# Reshaping a nanobody against PemK

The nanobody covers a patch of PemK, a growth inhibitor from Actinomycetes, where a helix bearing leucines and charged residues lies between two loops. One loop offers arginine, isoleucine and phenylalanine, the other an aspartate.

Target: MRGDVYVVPTTRGARGHEQRGPRLGVVVQADDLPLSTVVLAPTSRSAPPRIFRPEVQIAGERTCVLVEQLRTVDVGRLGPLVGHLDLADQRSVDLALELVLGLDRPGNG

Starting nanobody: QLQLVESGGGLVQAGGSMRLSCAASRNVRLLLAGWHRQAPGKQRELVAKIGSRSTAYADSVKGRFTISRDNTKNTVYLQMNSLKVEDTAVYYCAAVISRMLEDYWGQGTQVTVSS

Folding the sequences together gives this model.
């Protein structure tokens, strides 16, 4: 469900030697799409703050949503559900996505 | 040098209203703009944001505050109604101004709500 927060795989490549521990991702994909993949925005407590990186509450902890670093993950590779964003936080993420994805501009001039 | 300049702060009685303004010092477009506030001893929190089509509000201010903008004046407004003592804080304007995703913050304006 959009706004759900899952534990997601920590390494991009199967052969990577980096093991950074589990990461969290916020589902930003529309509900009711019968796809085998899900689009998420990762979270970080250590990334530098930015206006387009909304601060949200997940399981009582403040964190930033990295809307500029979207991932696609197979549904079968999702870890446990750990939280769900409230409506105010979801709207904050939506505004940041509009900016980062260029959906807020009259780019057609 | 581009700056965001807040105005409109001050002292107001509980139940009163106040309007904050934030203007860019040059003719530039504000892309994702908003207001944050910081009360003494507390962390800075989001109050309201405005994008091209929609707005977002903190739950504590929803229904009482309204964010708006005038792109012809490069200005963002925060109308604050039904003010409470707990709204007392320094209010900061923040915006993304260029497609390089640069953040700009104002210096802040004090809002004090007396009982």
């Amino acid at each position: 469900m959009r706004g759900d927060v899952y534990v997601v795989p920590t390494t991009r490549g199967a052969r990577g030697h980096e093991q950074r521990g589990p990461r969290l991702g916020v589902v930003v994909q529309a509900d009711d799409l019968p796809l085998s993949t899900v689009v998420l925005a990762p979270t970080s407590r250590s990334a530098p703050p930015r206006i387009f990186r909304p601060e949200v509450q997940i399981a009582g902890e403040r964190t930033c949503v990295l809307v500029e670093q979207l991932r696609t993950v197979d549904v079968g590779r999702l870890g446990p559900l750990v939280g769900h964003l409230d409506l105010a936080d979801q709207r904050s993420v939506d505004l940041a996505l509009e900016l980062v994805l260029g959906l807020d501009r009259p780019g057609n001039g | 040098q581009l700056q965001l300049v807040e105005s409109g702060g001050g002292l107001v009685q509980a139940g009163g209203s106040m309007r904050l303004s934030c203007a860019a010092s040059r003719n530039v477009r504000l892309l994702l703009a908003g207001w944050h506030r910081q009360a003494p001893g507390k962390q800075r929190e989001l109050v309201a944001k405005i994008g091209s089509r929609s707005t977002a509000y903190a739950d504590s201010v929803k229904g009482r505050f309204t964010i708006s903008r005038d792109n012809t004046k490069n200005t963002v407004y925060l109308q604050m109604n039904s003010l409470k003592v707990e709204d007392t804080a320094v209010y900061y304007c923040a915006a993304v101004i260029s497609r390089m995703l640069e953040d700009y913050w104002g210096q802040g304006t004090q809002v004090t709500v007396s009982s």

All structures and binding effects come from a model's predictions and are not measurements. Numbering runs sequentially along each chain, without an antibody scheme. Each trial makes two replacements in the working design, the best nanobody so far, whose binding loops are CDR1, CDR2 and CDR3.

## Trial 1: Trp32 and His101

Tryptophan goes in place of CDR1's Leu32, which touches target Ile51, Leu95 and Leu99. Histidine goes in place of CDR3's Leu101, which touches target Phe52 and Leu99 and makes a backbone hydrogen bond to Arg50. The predicted loss is large, and no reliable binding position emerges. These hydrophobic contacts may tolerate bulk or polarity poorly.

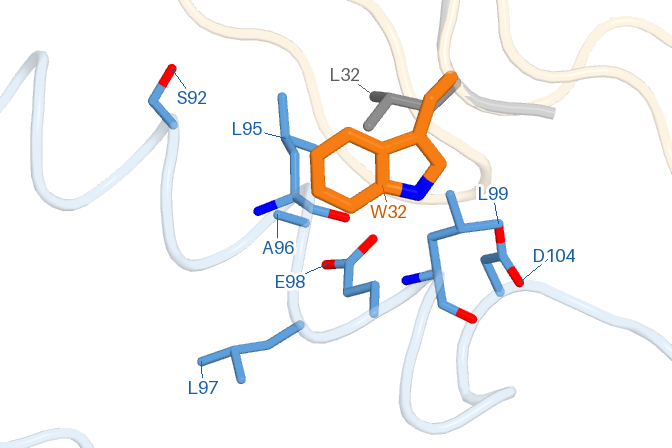
Tryptophan (orange) in place of Leu32 (gray), overlaid on the earlier pose, with target Leu95 and Leu99 (blue). The close-ups each come from a single predicted structure, whose polar contacts are dashed; the discussion ignores those that don't recur across predictions.

## Trial 2: Glu56 and Tyr94

Glutamate stands in place of CDR2's Ala56, which touches target Arg91, and tyrosine in place of CDR3's Ala94, which touches target Ile51. Computed binding goes down sharply. The placement is uncertain, but a ring may not fit where alanine's methyl group sits.

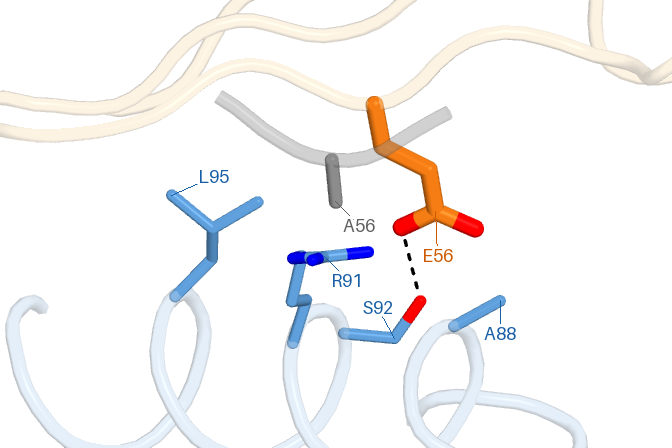
Glutamate in place of Ala56, with target Arg91 and Leu95.

## Trial 3: Thr56 and Leu99

This trial puts threonine in place of Ala56, beside target Arg91, and leucine in place of CDR3's Arg99, which has no lasting contact. Predicted binding is essentially unchanged, and neither is kept. Threonine adds contact with target Leu95 and a hydrogen bond to Ala88's backbone, while the leucine stays free. Binder Arg29 approaches target Arg105, so repulsion may offset any benefit.

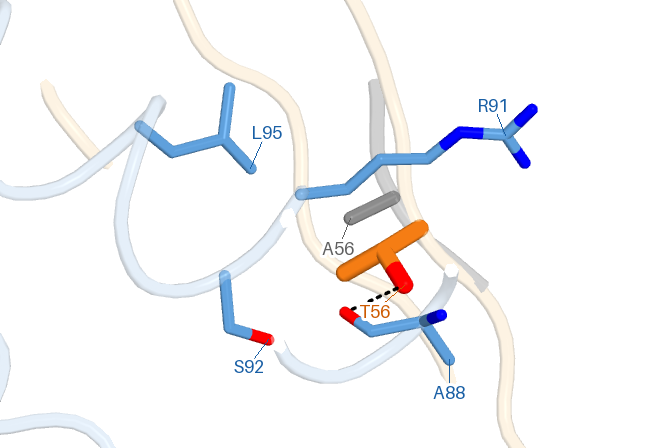
Threonine in place of Ala56, with target Ala88, Arg91 and Leu95.

## Trial 4: Arg52 and Gln94

Arginine goes in place of CDR2's Ser52, which hydrogen-bonds to target Asp104's backbone, and glutamine in place of Ala94, against target Ile51. The variant comes out behind in the prediction, with no dependable pose. Either longer side chain could crowd the interface.

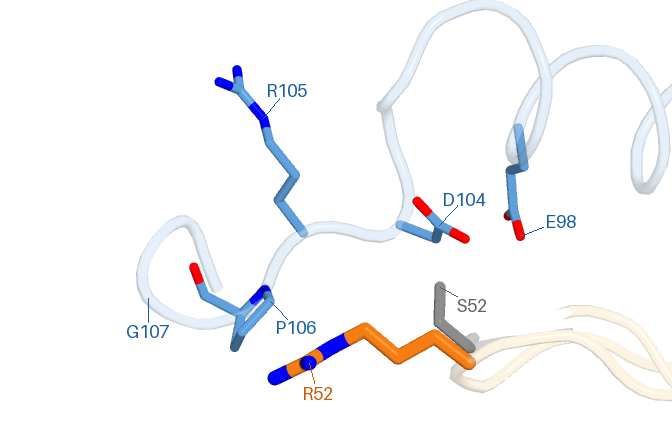
Arginine in place of Ser52, with target Glu98 and Asp104.

## Trial 5: Ile32 and Trp103

Isoleucine stands in place of Leu32, on the hydrophobic patch, and tryptophan in place of CDR3's Asp103, which forms a salt bridge with target Arg50 and a hydrogen bond to Ile51's backbone. The pair is predicted to destabilize the complex greatly. No clear pose remains. Losing the charge pair is a plausible cause, though isoleucine's different branching may also matter.

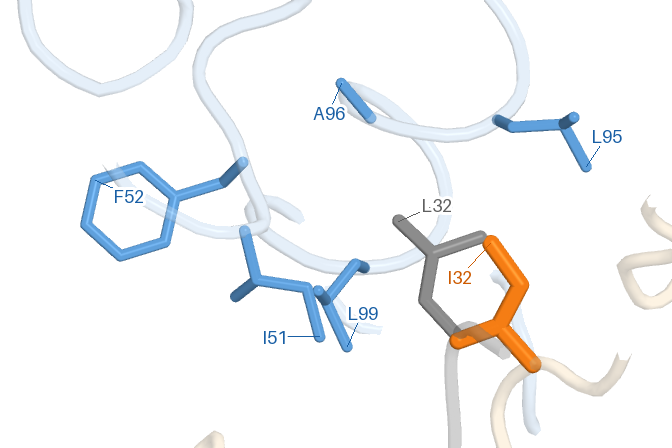
Isoleucine in place of Leu32, with target Ile51, Leu95 and Leu99.

## Trial 6: Asn31 and Val56

Asparagine goes in place of CDR1's Leu31, which touches target Leu99, and valine in place of Ala56, beside target Arg91. The result is a predicted gain, and both enter the working design. Asparagine keeps the old contact and hydrogen-bonds to target Asp104, while valine reaches target Leu95 as well as Arg91. An amide may suit this boundary between oily and charged surface, and valine may fill spare room, but their contributions cannot be separated.

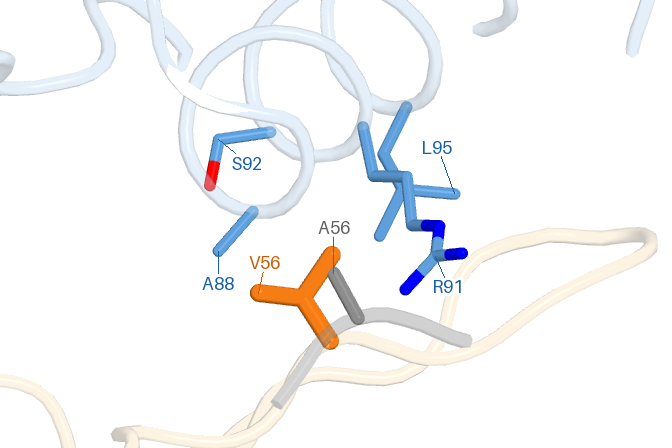
Valine in place of Ala56, with target Arg91 and Leu95.

## Trial 7: Leu53 and Glu103

Leucine stands in place of CDR2's Arg53, which hydrogen-bonds to target Leu103's backbone, and glutamate in place of binder Asp103, the partner of target Arg50. This design is predicted to bind far more weakly and cannot be placed reliably. Glutamate preserves the charge, so its extra length or the loss of arginine may be responsible.

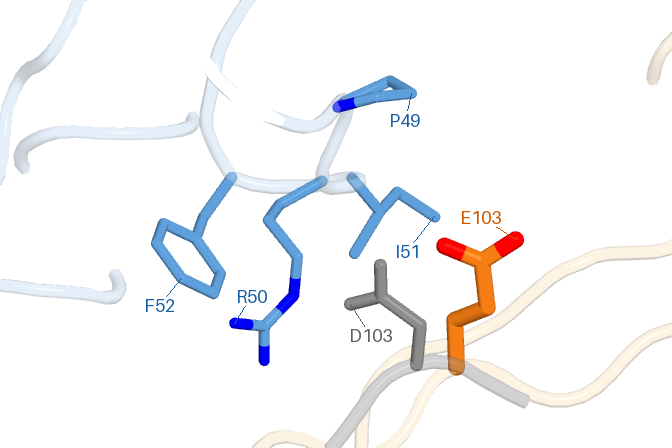
Glutamate in place of Asp103, with target Arg50 and Ile51.

## Trial 8: Asn56 and Val94

Asparagine goes in place of Val56, which lies against target Arg91 and Leu95, and valine in place of Ala94, against target Ile51. Computed binding drops steeply, leaving the pose unresolved. Asparagine may be too polar beside the helix's leucine, or even valine too large at position 94.

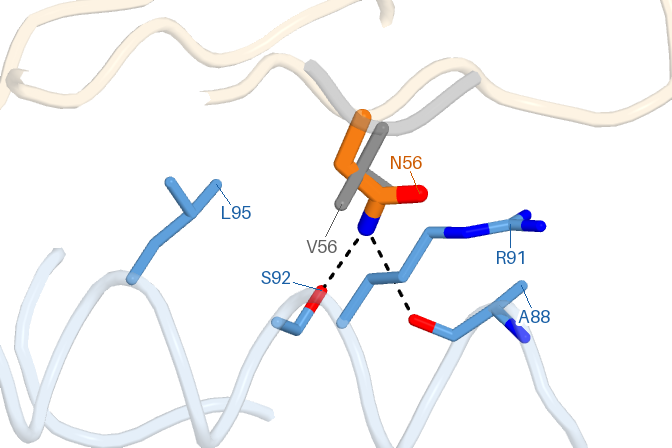
Asparagine in place of Val56, with target Arg91 and Leu95.

## Trial 9: Tyr51 and Trp94

Here tyrosine is in place of CDR2's Gly51, which grazes target Leu95 and Glu98, and tryptophan in place of Ala94, beside target Ile51. A large predicted loss follows, without a trustworthy pose. Big rings at two tiny positions suggest crowding.

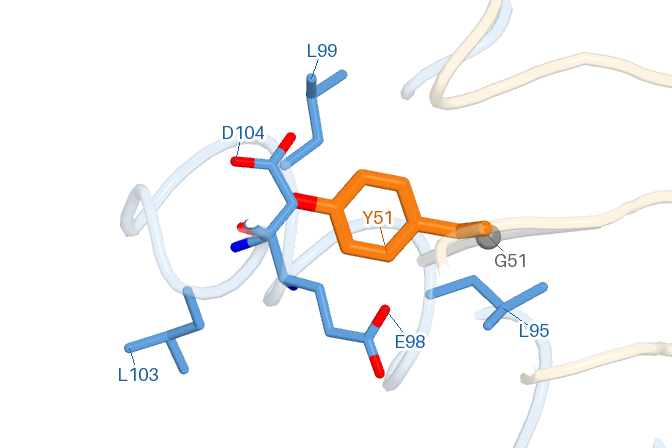
Tyrosine in place of Gly51, overlaid on the earlier pose, with target Leu95 and Glu98.

## Trial 10: Gly54 and Asp100

Glycine goes in place of CDR2's Ser54, which brushes target Leu95, and aspartate in place of CDR3's Met100, which has no stable partner. The variant comes out ahead in the prediction and becomes the working design.

Glycine only skims target Arg91 and Leu95, and aspartate makes no lasting contact. Binder Leu101 picks up target Leu99, while binder Leu32, Lys49 and Ser52 lose contacts with target Ala96, Leu95 and Glu98, respectively. These shifts do not explain the gain.

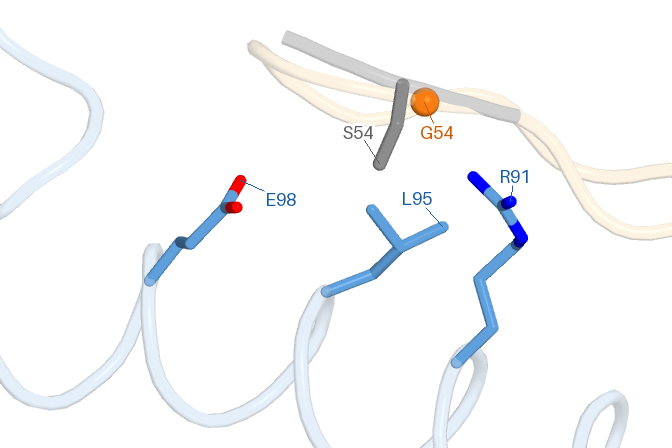
Glycine in place of Ser54, with target Arg91 and Leu95.

## Trial 11: Ile53 and Ala96

Isoleucine stands in place of Arg53, which touches target Glu98 and bonds to Leu103's backbone, and alanine in place of CDR3's Val96, which touches target Ile51 and Leu99. Computed binding holds about level, so the working design stays. Isoleucine lies along target Asp94, Leu95 and Glu98, and binder Lys49 regains target Leu95, but alanine no longer reaches target Leu99. The effects may cancel.

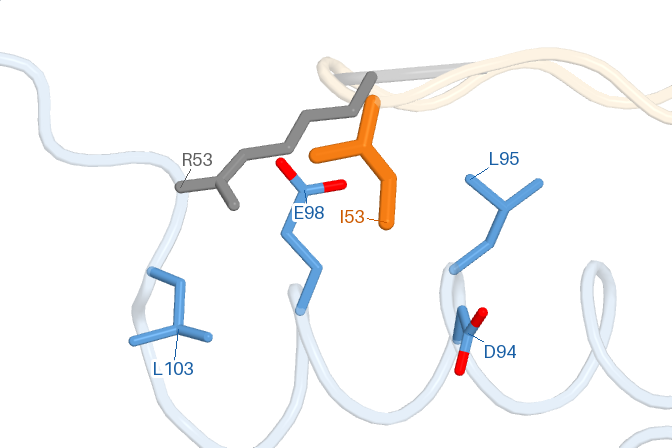
Isoleucine in place of Arg53, with target Asp94, Leu95 and Glu98.

## Trial 12: Ala51 and Glu103

Alanine goes in place of Gly51, which grazes target Leu95, and glutamate in place of Asp103, bonded to target Arg50 and Ile51. The predicted loss is large. Yet glutamate keeps both bonds, and binder Ala51 and Val56 settle against target Leu95. The contacts offer no explanation, though both variants carrying this glutamate fare badly, hinting that length matters.

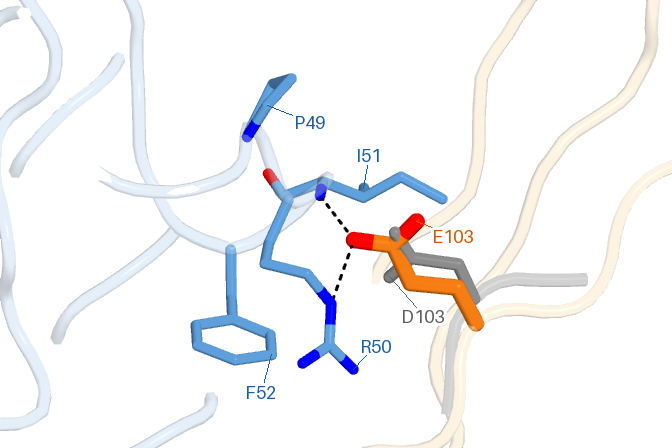
Glutamate in place of Asp103, with target Arg50 and Ile51.

## Trial 13: Ala51 and Ile53

This trial combines alanine in place of Gly51, near target Leu95, with isoleucine in place of Arg53, which contacts target Glu98 and Leu103. It is predicted to bind more tightly, and both replacements are kept.

Both new side chains meet target Leu95, and isoleucine also touches target Asp94 and Glu98. Binder Ser52 regains its backbone bond to target Glu98, and binder Arg29 rests against target Asp104. A closer fit along the helix probably helps. The result also points to Ala96 and Glu103 as the binder's likely liabilities in the previous two trials.

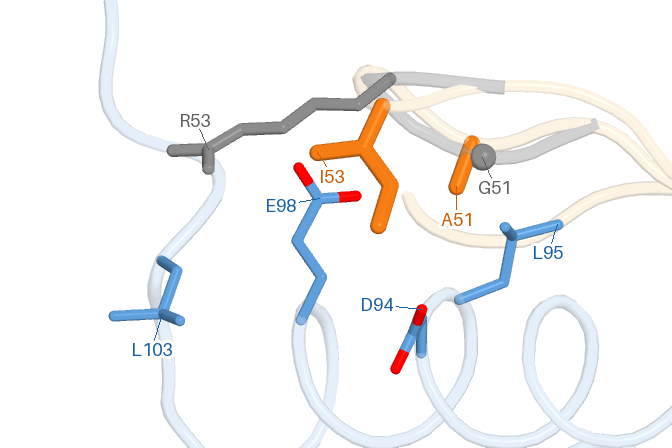
Isoleucine in place of Arg53 and alanine in place of Gly51, with target Asp94, Leu95 and Glu98.

## Trial 14: Lys52 and Tyr103

Lysine goes in place of Ser52, now hydrogen-bonded to target Glu98 through backbone and side chain, and tyrosine in place of Asp103, paired with target Arg50. Computed binding falls far. Tyrosine bonds to target Pro49's backbone but gives up the salt bridge and the bond to Ile51. Lysine keeps only the backbone bond and touches target Asp104, which loses binder Arg29 and Asn31. Either disrupted polar network could account for the loss.

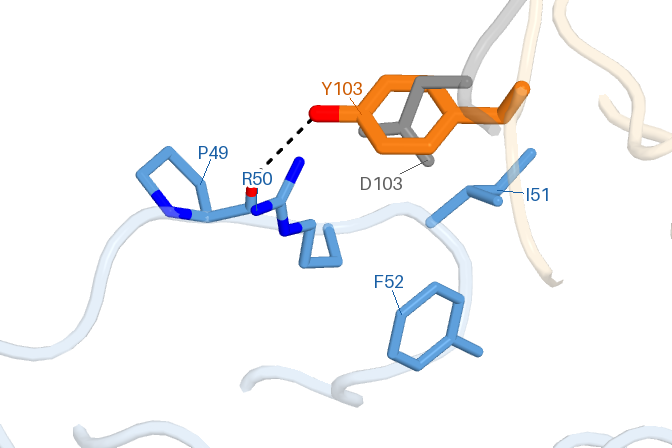
Tyrosine in place of Asp103, with target Pro49, Arg50 and Ile51.

## Trial 15: Asn52 and Val54

Asparagine stands in place of Ser52, bonded to target Glu98, and valine in place of Gly54, which skims target Arg91 and Leu95. The pair comes out far behind in the prediction, with no settled pose. This stretch of CDR2 may need small residues to hold its shape.

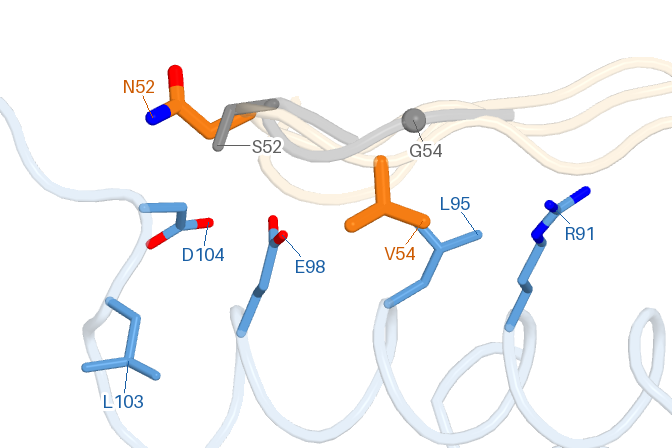
Asparagine in place of Ser52 and valine in place of Gly54, with target Leu95 and Glu98.

## Trial 16: Trp50 and Val55

In CDR2, tryptophan goes in place of Ile50, which brushes target Leu95, and valine in place of Thr55, whose backbone bonds to target Arg91. Together they are predicted to destabilize the complex. Tryptophan finds no steady partner, and valine loses the bond. Binder Arg29 and Asn31 also lose contacts with target Asp104, as does binder Ala94 with target Ile51, suggesting a disturbance that spreads across the interface.

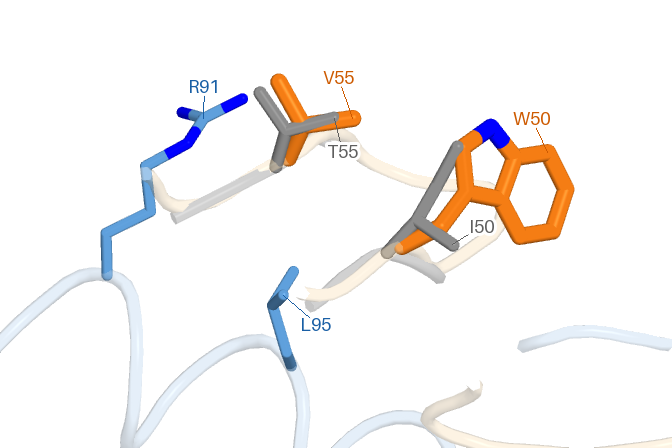
Valine in place of Thr55 and tryptophan in place of Ile50, with target Arg91 and Leu95.

## Trial 17: Asp31 and Val101

Aspartate stands in place of Asn31, bonded to target Asp104, and valine in place of Leu101, against target Phe52 and Leu99. The prediction shows a large loss and no reliable pose. Aspartate may repel the target's aspartate, and valine may fall short of the hydrophobic patch.

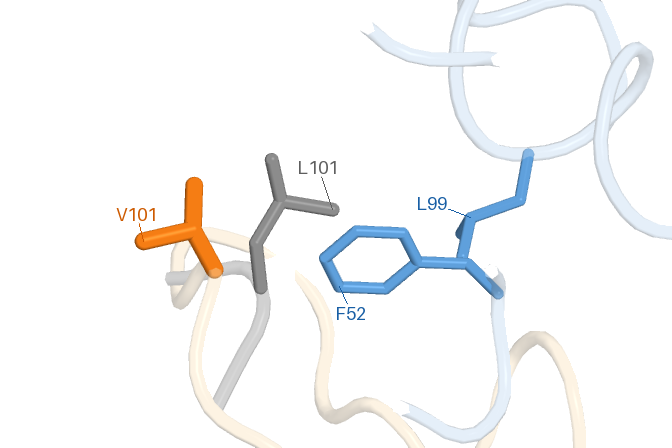
Valine in place of Leu101, with target Phe52 and Leu99.

## Trial 18: Ile49 and Asn53

Isoleucine goes in place of CDR2's Lys49, which touches target Ser92, and asparagine in place of Ile53, on target Asp94, Leu95 and Glu98. Computed binding goes down greatly, and the pose changes. The new isoleucine meets target Ile51 and Leu99, while asparagine merely grazes target Arg105, Pro106 and Gly107. CDR2 has probably lost its fit along the helix.

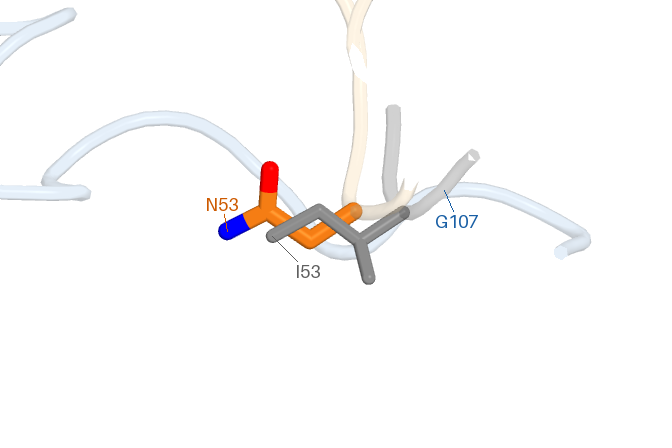
Asparagine in place of Ile53, with the old binder overlaid on the new pose and target Gly107 shown.

## The resulting design

The best design comes from trial 13 and is predicted to bind far more tightly than the start. It carries Asn31, Ala51, Ile53, Gly54, Val56 and Asp100.

Final nanobody: QLQLVESGGGLVQAGGSMRLSCAASRNVRLNLAGWHRQAPGKQRELVAKIASIGTVYADSVKGRFTISRDNTKNTVYLQMNSLKVEDTAVYYCAAVISRDLEDYWGQGTQVTVSS

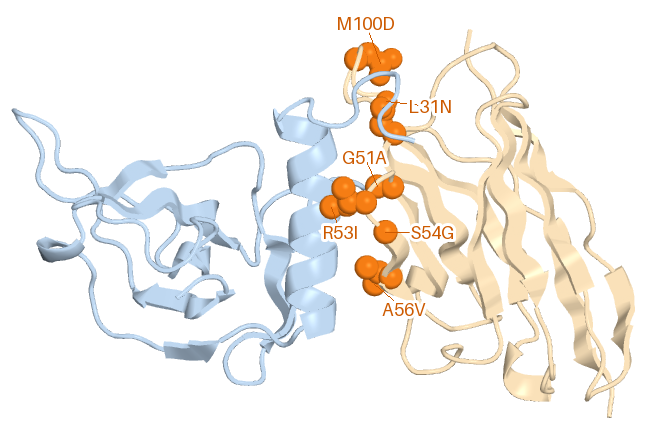
The final complex, with the target pale blue, the binder pale orange and changed side chains as orange spheres.

## What PemK wants from a binder

The predictions favor moderate aliphatic side chains, binder Leu32, Val96 and Leu101, over the patch formed by target Ile51, Phe52, Leu95 and Leu99. Along the helix they favor a compact CDR2, with nonpolar Ala51, Ile53 and Val56 and small Ser52 and Gly54. At the edges, they pair binder Asp103 with target Arg50, and binder Arg29 and neutral Asn31 with target Asp104.

Because replacements come in pairs, individual blame is inferred. Still, the predictions argue against enlarging binder Ala94 or Ser52, putting large rings at binder positions 32, 50 or 51, and replacing Asp103, even with glutamate.